Fitting a minibinder to the protein component of bacterial ribonuclease P

A protein surface that mixes oily side chains with charged ones poses an awkward chemical problem. Nonpolar groups benefit from being buried, while charged groups pay for any water they lose, and a binder has to accommodate both with a single fold. The site here is such a surface, on the protein component of bacterial ribonuclease P, the enzyme that trims precursor tRNAs.

The target sequence is: MNFREDYGLPKNQRLLKVAEFNAVYSRGIAYHHRFFVLFVLEVAPLAKAAPLSPVDSTVRRVGIVAGKKVGGAVKRNRAKRLLREAYRLNKNKLIQGLDIVLVAKRNLPDLTFHEVEKNLLYIFKKANILKKEAAPLS

The starting design, a 90-residue minibinder, is: NDEEEFEQGLEEMGDDDMEDILLPLAKGPSSNPEFKEAYAKLSGLSLEEKLRAARRYYRQYKKQGDKKKAKLWIMVGMLLFRKINEAAAQ

Co-folded model of the target and the binder:
């Protein structure tokens, strides 16, 4: 049903190419945390850059990375899954027009989902990318 | 040319390579001795000259089949893109 797709990560909401990750790394702002690093790039509005912009500024995109220092394949897959799930369930709390990268650190796979979610929301607040409370007139 | 080969190298990297690159970049050159040493080789050059040199090193090691060094110079080039963008924003 359509309401379940609101929590999905379709292709247009993911960073898929190294060049896209490089753009976020090279032009974005880094926020360091004990369990991960958050890179944030606010993309220009479409009116400024259409059709020359490959990015729809009303869409959020995420890239999730877990390096070999996180551990073996099982631990890396767990780290990515935890971040992906926490992001998917909370992405609608973010402002739009964002490209973000989450880089897992060594101890992330040791956390419960709730702990990952709590720390992710904390860093989103620190990065000032959370929406203000929804307008009551919508 | 060195710029085209570098960009192609970025596009050809898979998810595993990308993870090896982004973690050291997030921590910076001091977090990895090989990264620090490679970046130090470019001492005394302007940022644009450093980027051109990093692209040449990438091409050199790629041609030699040294995948580890080629990846290292991709990392250096990405750091330099960031530094150039930071300088242009000021």
């Amino acid at each position: 049903m359509n309401f379940r797709e609101d929590y999905g990560l379709p292709k247009n909401q993911r960073l898929l190419k190294v060049a896209e990750f490089n753009a976020v790394y090279s032009r974005g702002i880094a926020y360091h945390h004990r369990f991960f690093v958050l890179f944030v790039l606010e993309v220009a509005p479409l009116a400024k850059a259409a059709p020359l912009s490959p990015v729809d500024s009303t869409v959020r995109r995420v890239g999730i990375v877990a390096g070999k220092k996180v551990g073996g394949a099982v631990k890396r897959n767990r780290a990515k899954r935890l971040l992906r799930e926490a992001y998917r369930l909370n992405k609608n709390k973010l402002i739009q027009g964002l490209d973000i990268v989450l880089v897992a650190k060594r101890n992330l796979p040791d956390l419960t989902f709730h702990e990952v979610e709590k720390n992710l929301l904390y860093i989103f607040k620190k990065a000032n990318i959370l929406k203000k409370e929804a307008a009551p007139l919508s | 040319n060195d710029e085209e080969e570098f960009e192609q190298g970025l596009e050809e990297m898979g998810d595993d390579d990308m993870e090896d690159i982004l973690l050291p970049l997030a921590k910076g050159p001091s977090s990895n001795p090989e990264f620090k040493e490679a970046y130090a080789k470019l001492s005394g050059l302007s940022l644009e000259e450093k980027l051109r040199a990093a692209r040449r090193y990438y091409r050199q090691y790629k041609k030699q089949g040294d995948k580890k060094k080629a990846k290292l110079w991709i990392m250096v080039g990405m750091l330099l893109f960031r530094k150039i963008n930071e300088a242009a924003a000021q």

All the structures and binding outcomes below come from computation, and none has been measured. Each trial makes one or more substitutions in the baseline, meaning the best design so far, and is judged against it.

The first trial is Leu79→Tyr, in the binder's fifth helix. The starting design cannot be placed reliably on the target, so the leucine has no contacts to describe. With Leu79→Tyr, predicted binding improves, and this variant becomes the baseline. The binder now takes up a defined position, but the tyrosine only grazes target Tyr25, too little contact to explain the gain.

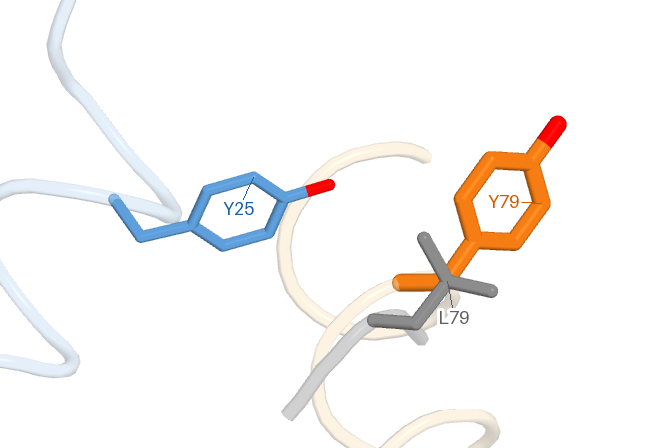
Leu79→Tyr beside target Tyr25, with the old side chain in gray, the new one in orange and the target in blue. In every panel, a dashed line is a polar contact in that particular model; the discussion ignores those that don't recur across predictions.

Next comes Asp16→Glu, in the second helix. The aspartate forms a salt bridge with target Arg76, rests against target Lys68 and hydrogen-bonds to that lysine's backbone. Against the target, the Asp16→Glu form is predicted to perform worse than the baseline. It no longer has a dependable placement. Since the charge is unchanged, the likely trouble is reach: an extra methylene may carry the carboxylate past its partners.

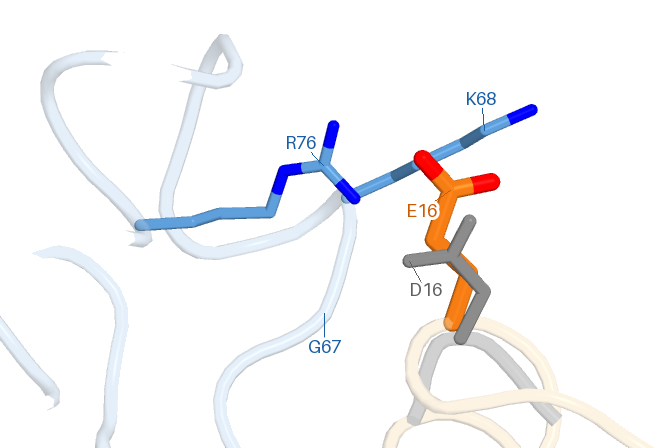
Asp16→Glu laid onto the earlier design's pose, with target Gly67, Lys68 and Arg76.

Asp20→Glu/Asn85→Glu alters the second and fifth helices together. Asp20 lightly brushes target Lys69, while Asn85 hydrogen-bonds to the backbone of target Ser26. In the modelling, this variant looks like a far worse binder than the baseline. No reliable arrangement of the complex emerges. Glutamate cannot donate a hydrogen bond as asparagine can, which might matter, but either substitution could be responsible.

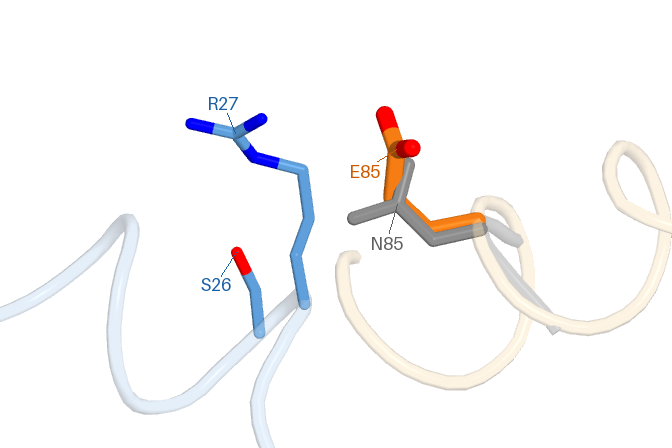
Asn85→Glu laid onto the earlier design's pose, with target Ser26 and Arg27.

Asp15→Glu/Phe81→Glu involves the same two helices. Asp15 lies against target Val65 and pairs with target Lys80, and Phe81 leans on target Asn22. Once evaluated, this design is predicted to bind far more strongly than the baseline, and both substitutions are carried forward.

The new side chains make only faint contact, Glu15 with target Leu16 and Val18, and Glu81 with target Asn22. Around them, partners change. Binder Glu19 takes over the salt bridge to target Lys80 and, with binder Leu22, settles against target Val65. Binder Met18 leaves that valine, and binder Asp16 lets go of target Lys68. The gain may come from this reseating of the second helix, and neither substitution can be credited alone.

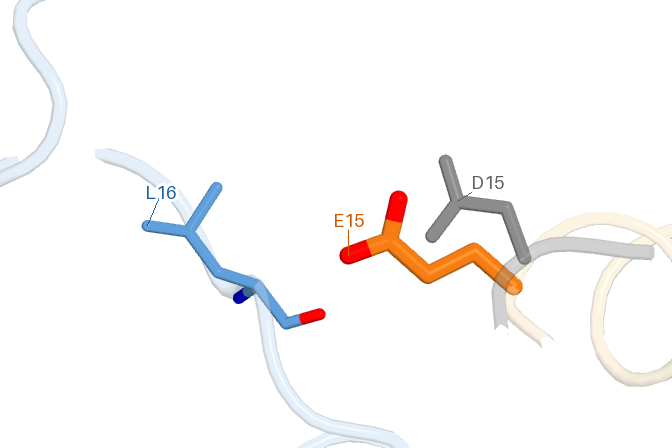
Asp15→Glu near target Leu16, with the old binder laid onto the new pose.

Pro24→Asp replaces a second-helix proline that has no lasting contact with the target. Swapping in the aspartate is expected to leave the design a much stronger binder, and it joins the baseline. Asp24 forms a salt bridge with target Lys69. Binder Glu19 gains a hydrogen bond to the backbone of target Ala66, and binder Leu23 trades target Lys105 for Gly67 and Lys69, although some nonpolar contacts elsewhere lapse. The charge pairing probably helps, as may removing a proline, which lacks the backbone NH that helices use for hydrogen bonding.

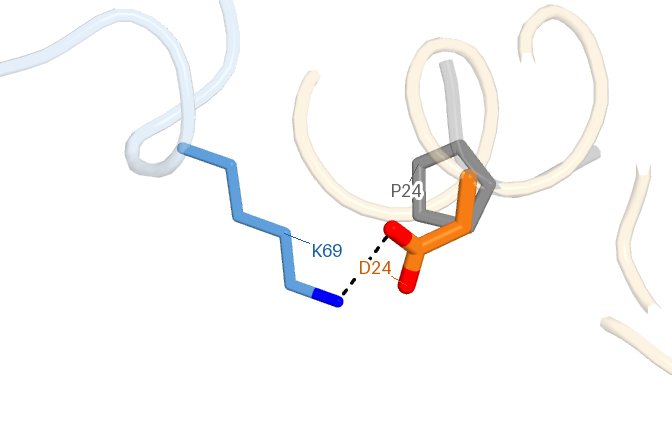
Pro24→Asp with target Lys69.

Further along that helix is Ala26→Lys. The alanine's methyl group nestles against Val37, Phe39 and Val103 on the target's strands. With Ala26→Lys, computed binding weakens sharply. The lysine lies along target His32 and Val37 and hydrogen-bonds to the histidine, but it brings its positive charge close to target Lys105. Binder Glu19 and Asp20 also lose their hydrogen bonds to the target backbone. A long, charged side chain seems to pry the helix out of a snug nonpolar seat.

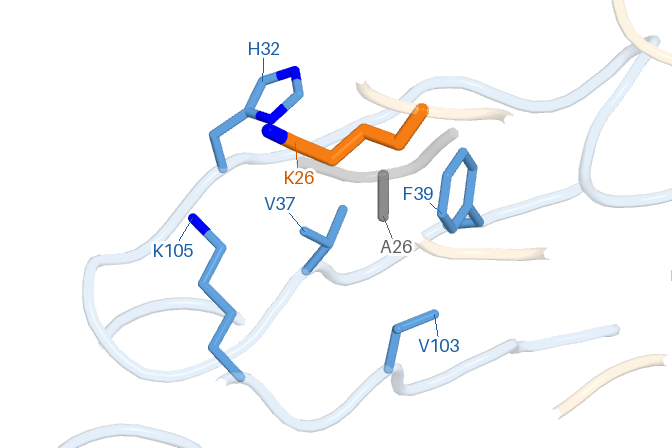
Ala26→Lys among target His32, Val37, Phe39, Val103 and Lys105.

Leu25→Ile exchanges the neighboring residue, which rests on target Tyr25, for its isomer. Against the target, the modelled Leu25→Ile form performs far worse than the baseline. Isoleucine keeps the tyrosine contact and adds a hydrogen bond to it through its own backbone. However, binder Met18 and Leu22 both come away from target Phe21, and binder Glu19 loses its bond to target Ala66. Leucine's particular shape may set how the whole helix lies.

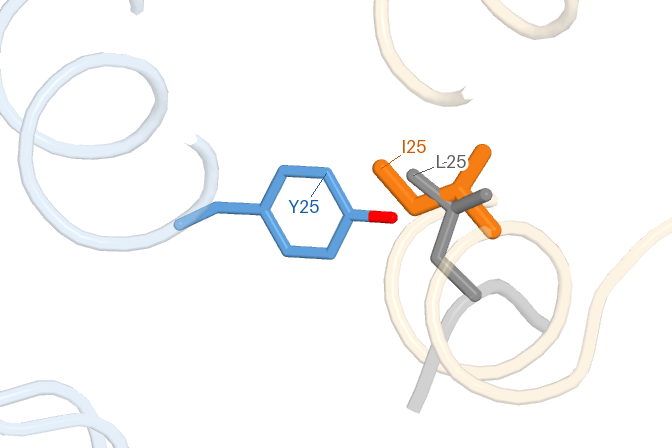
Leu25→Ile against target Tyr25.

Leu10→Met sits in the first helix, where the leucine just skims target Val18 and Asn22. The Leu10→Met variant looks, by prediction, like neither a better nor a worse binder than the baseline, so leucine stays. Methionine skims the same residues, and binder Glu11 picks up a hydrogen bond to the backbone of target Ala19. This position is probably too peripheral for such a mild exchange to matter.

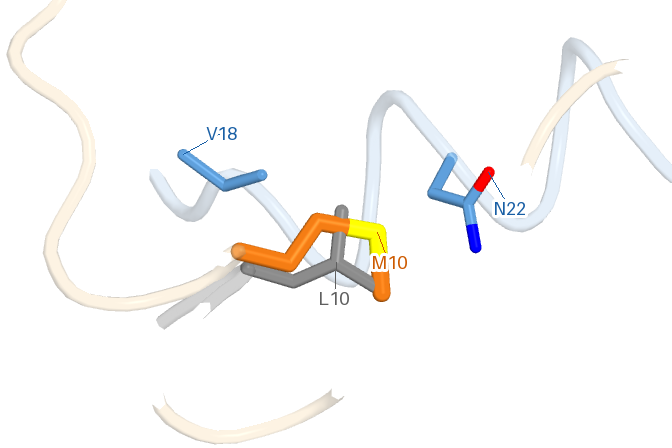
Leu10→Met near target Val18 and Asn22.

Back in the second helix, Leu22→Phe enlarges a side chain that sits against target Phe21, Tyr25 and Val65. On evaluation, this design is computed to bind more weakly than the baseline. The ring keeps all those partners and also reaches target Phe39, Val101 and Val103, so the contacts do not explain the loss. Crowding is one possibility, since touching more residues need not mean fitting them better.

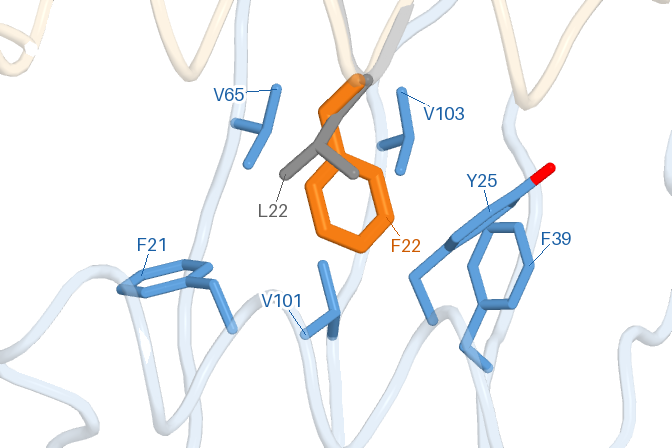
Leu22→Phe among target Phe21, Tyr25, Phe39, Val65, Val101 and Val103.

Arg82→Tyr is in the fifth helix. The arginine hydrogen-bonds to the backbone of target Tyr25 and Gly28 while lying across target Tyr25, Ser26 and Phe39. Swapping in tyrosine is predicted to leave the design a weaker binder. The ring still meets target Tyr25 and Ser26, but the hydrogen bonds and the Phe39 contact disappear, and binder Lys27 ends up near the like charge of target Lys69. A rigid phenol apparently cannot stand in for arginine's flexible reach and multiple donors.

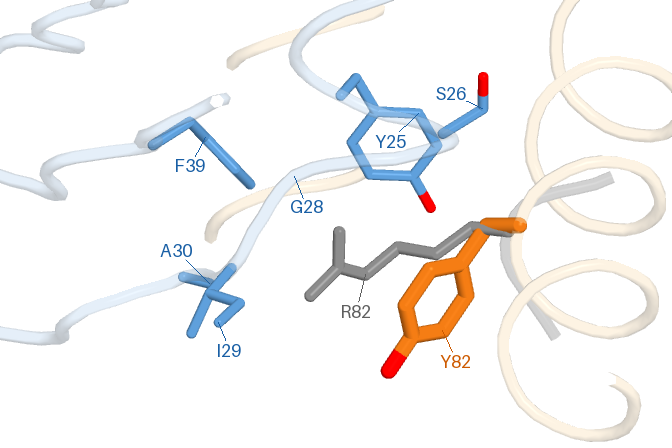
Arg82→Tyr with target Tyr25, Ser26, Gly28 and Phe39.

Asp20→Trp revisits a second-helix aspartate that, in the current baseline, touches target Lys68 and hydrogen-bonds to its backbone. With Asp20→Trp, predicted binding weakens greatly. The tryptophan finds no consistent partner, and binder Glu19, Leu22 and Leu23 each lose a contact. A short carboxylate is well suited to accepting a backbone hydrogen bond, and removing it plausibly loosens this stretch of helix.

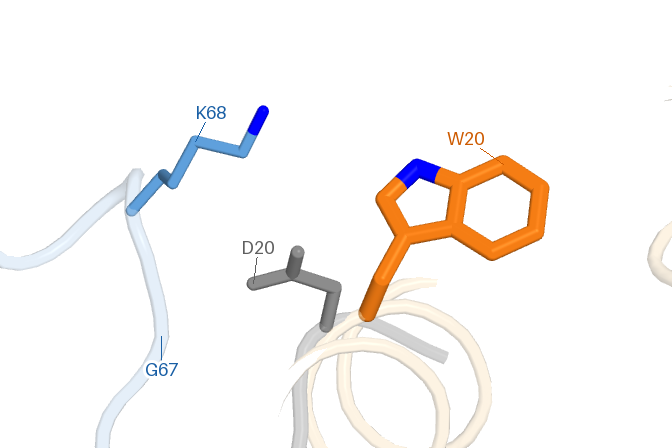
Asp20→Trp beside target Gly67 and Lys68.

Met78→Leu/Arg82→Val changes two residues a turn apart in the fifth helix. Met78 rests against target Asn22 and Tyr25, and Arg82 holds the target backbone at Tyr25 and Gly28. The variant looks like a far worse binder than the baseline in the predictions. Its position on the target becomes uncertain. Valine's side chain cannot make arginine's hydrogen bonds, a likely cost, though the leucine may contribute too.

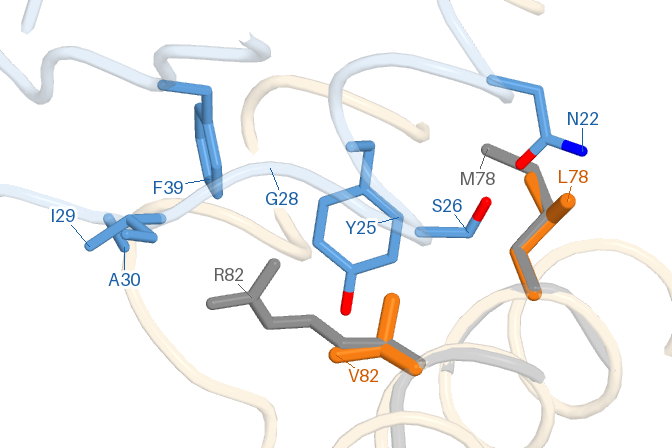
Met78→Leu/Arg82→Val laid onto the earlier design's pose, with target Asn22, Tyr25, Ser26, Gly28 and Phe39.

Met13→Arg falls in a binder loop, where the methionine makes glancing contact with target Val18. Against the target, the Met13→Arg form is expected to perform far worse than the baseline. The arginine only brushes target Val18 and Asn22, yet contacts shift along the second helix: binder Met18 leaves target Val18, Leu22 leaves target Phe21, and Glu19 loses its bond to target Ala66. Extra positive charge may be unwelcome near this basic protein, but the arginine's own contacts show no clear cause.

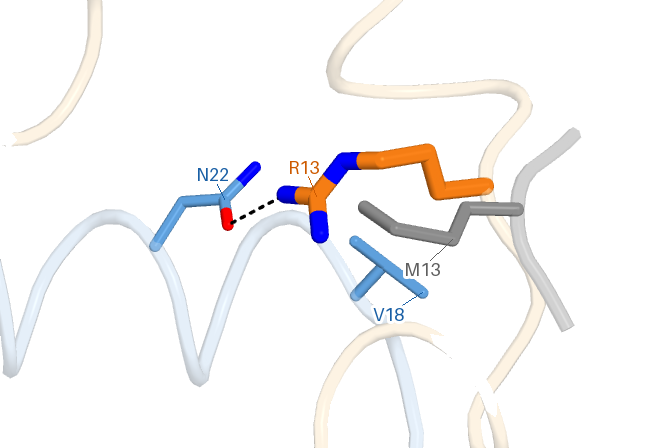
Met13→Arg near target Val18 and Asn22.

Leu25→Ala trims the second-helix leucine that lies on target Tyr25. When evaluated, this design is predicted to bind far more weakly than the baseline. Like isoleucine, alanine still touches the tyrosine and bonds to it through the backbone, while binder Glu19 and Leu22 lose their holds on target Ala66 and Phe21. Binder Leu23 also leaves target Gly67. Similar losses from an isomer and a smaller residue suggest that leucine acts as a precisely shaped spacer.

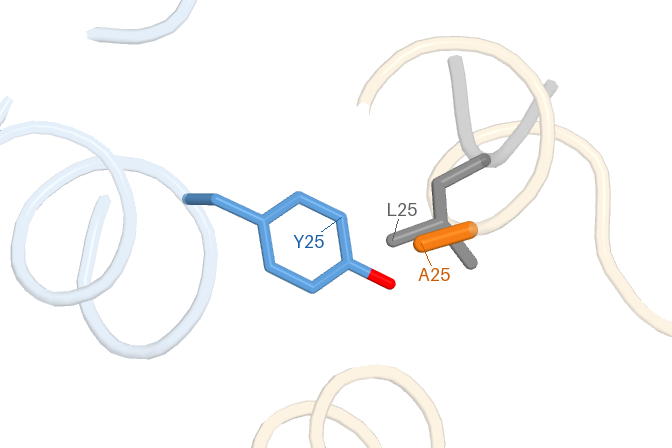
Leu25→Ala against target Tyr25.

Arg82→Met puts an uncharged chain in place of the arginine that bonds to the backbone of target Tyr25 and Gly28. Swapping in methionine leaves the design a much weaker binder in the modelling. Contact with target Tyr25 and Ser26 survives, but the arginine's hydrogen bonds and its contact with target Phe39 do not, and several second-helix contacts slip. Tyrosine, valine and methionine all lack the guanidinium group, which points to it as the likely anchor.

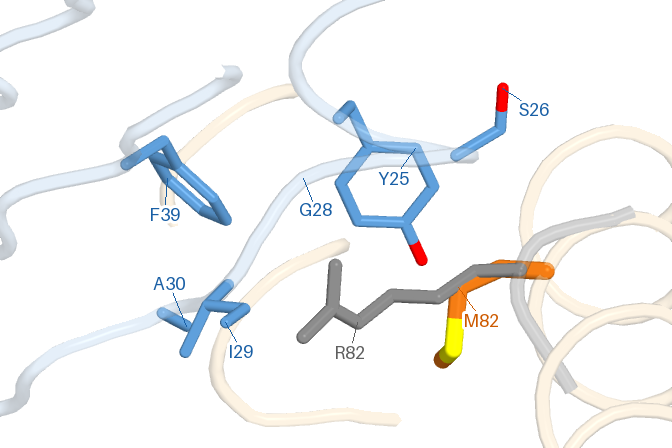
Arg82→Met with target Tyr25, Ser26, Gly28 and Phe39.

Met78→Tyr places an aromatic ring where the fifth-helix methionine meets target Asn22 and Tyr25. With Met78→Tyr, computed binding weakens steeply. The tyrosine touches the same residues, so the contacts offer no explanation. Methionine's slim, flexible chain may simply fit better, which would also agree with the paired trial that put leucine here.

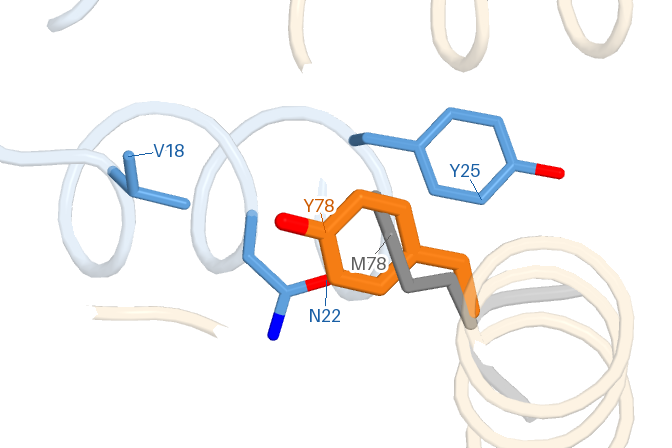
Met78→Tyr with target Val18, Asn22 and Tyr25.

The best design of the series is the baseline set in the fifth trial, Asp15→Glu/Pro24→Asp/Leu79→Tyr/Phe81→Glu. It is predicted to bind far better than the start, and its interface is modelled with confidence.

Its sequence is: NDEEEFEQGLEEMGEDDMEDILLDLAKGPSSNPEFKEAYAKLSGLSLEEKLRAARRYYRQYKKQGDKKKAKLWIMVGMYLERKINEAAAQ

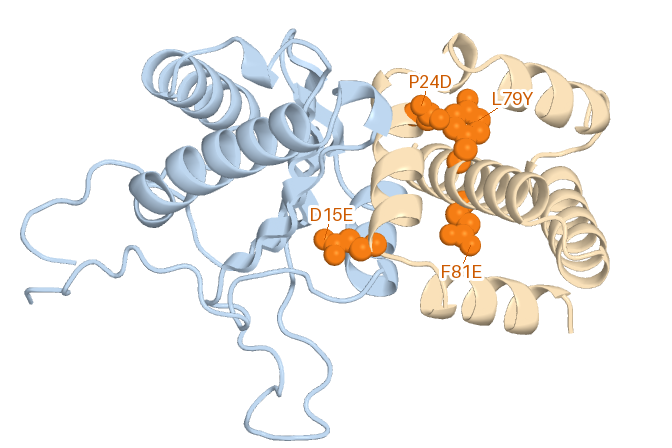
The whole final complex, with the target in pale blue, the binder in pale orange and the side chains that differ from the start as orange spheres.

For this target, the predictions favor a second helix that combines acidic side chains with modestly sized nonpolar ones. Binder Asp16 pairs with target Arg76, Glu19 with target Arg76 and Lys80, and Asp24 with target Lys69. Binder Glu19 and Asp20 also hydrogen-bond to the target backbone at Ala66 and Lys68, and the Ala66 bond vanishes in many of the poorest variants. Binder Met18, Leu22, Leu23, Leu25 and Ala26 cover the target's nonpolar patch, with leucine preferred at 22 and 25 and alanine over lysine at 26.

On the binder's fifth helix, they favor a flexible methionine at 78 against target Tyr25, and arginine at 82 bonding to the target backbone, with Glu81 and Asn85 adding polar contacts. Binder Tyr79 and the Glu15/Glu81 pair are worth keeping, although their benefit may be indirect. The changes to avoid are lengthening the binder's Asp16, adding positive charge at 13 or 26, putting aromatic rings at 20, 22 or 78, reshaping Leu25 and giving up Arg82.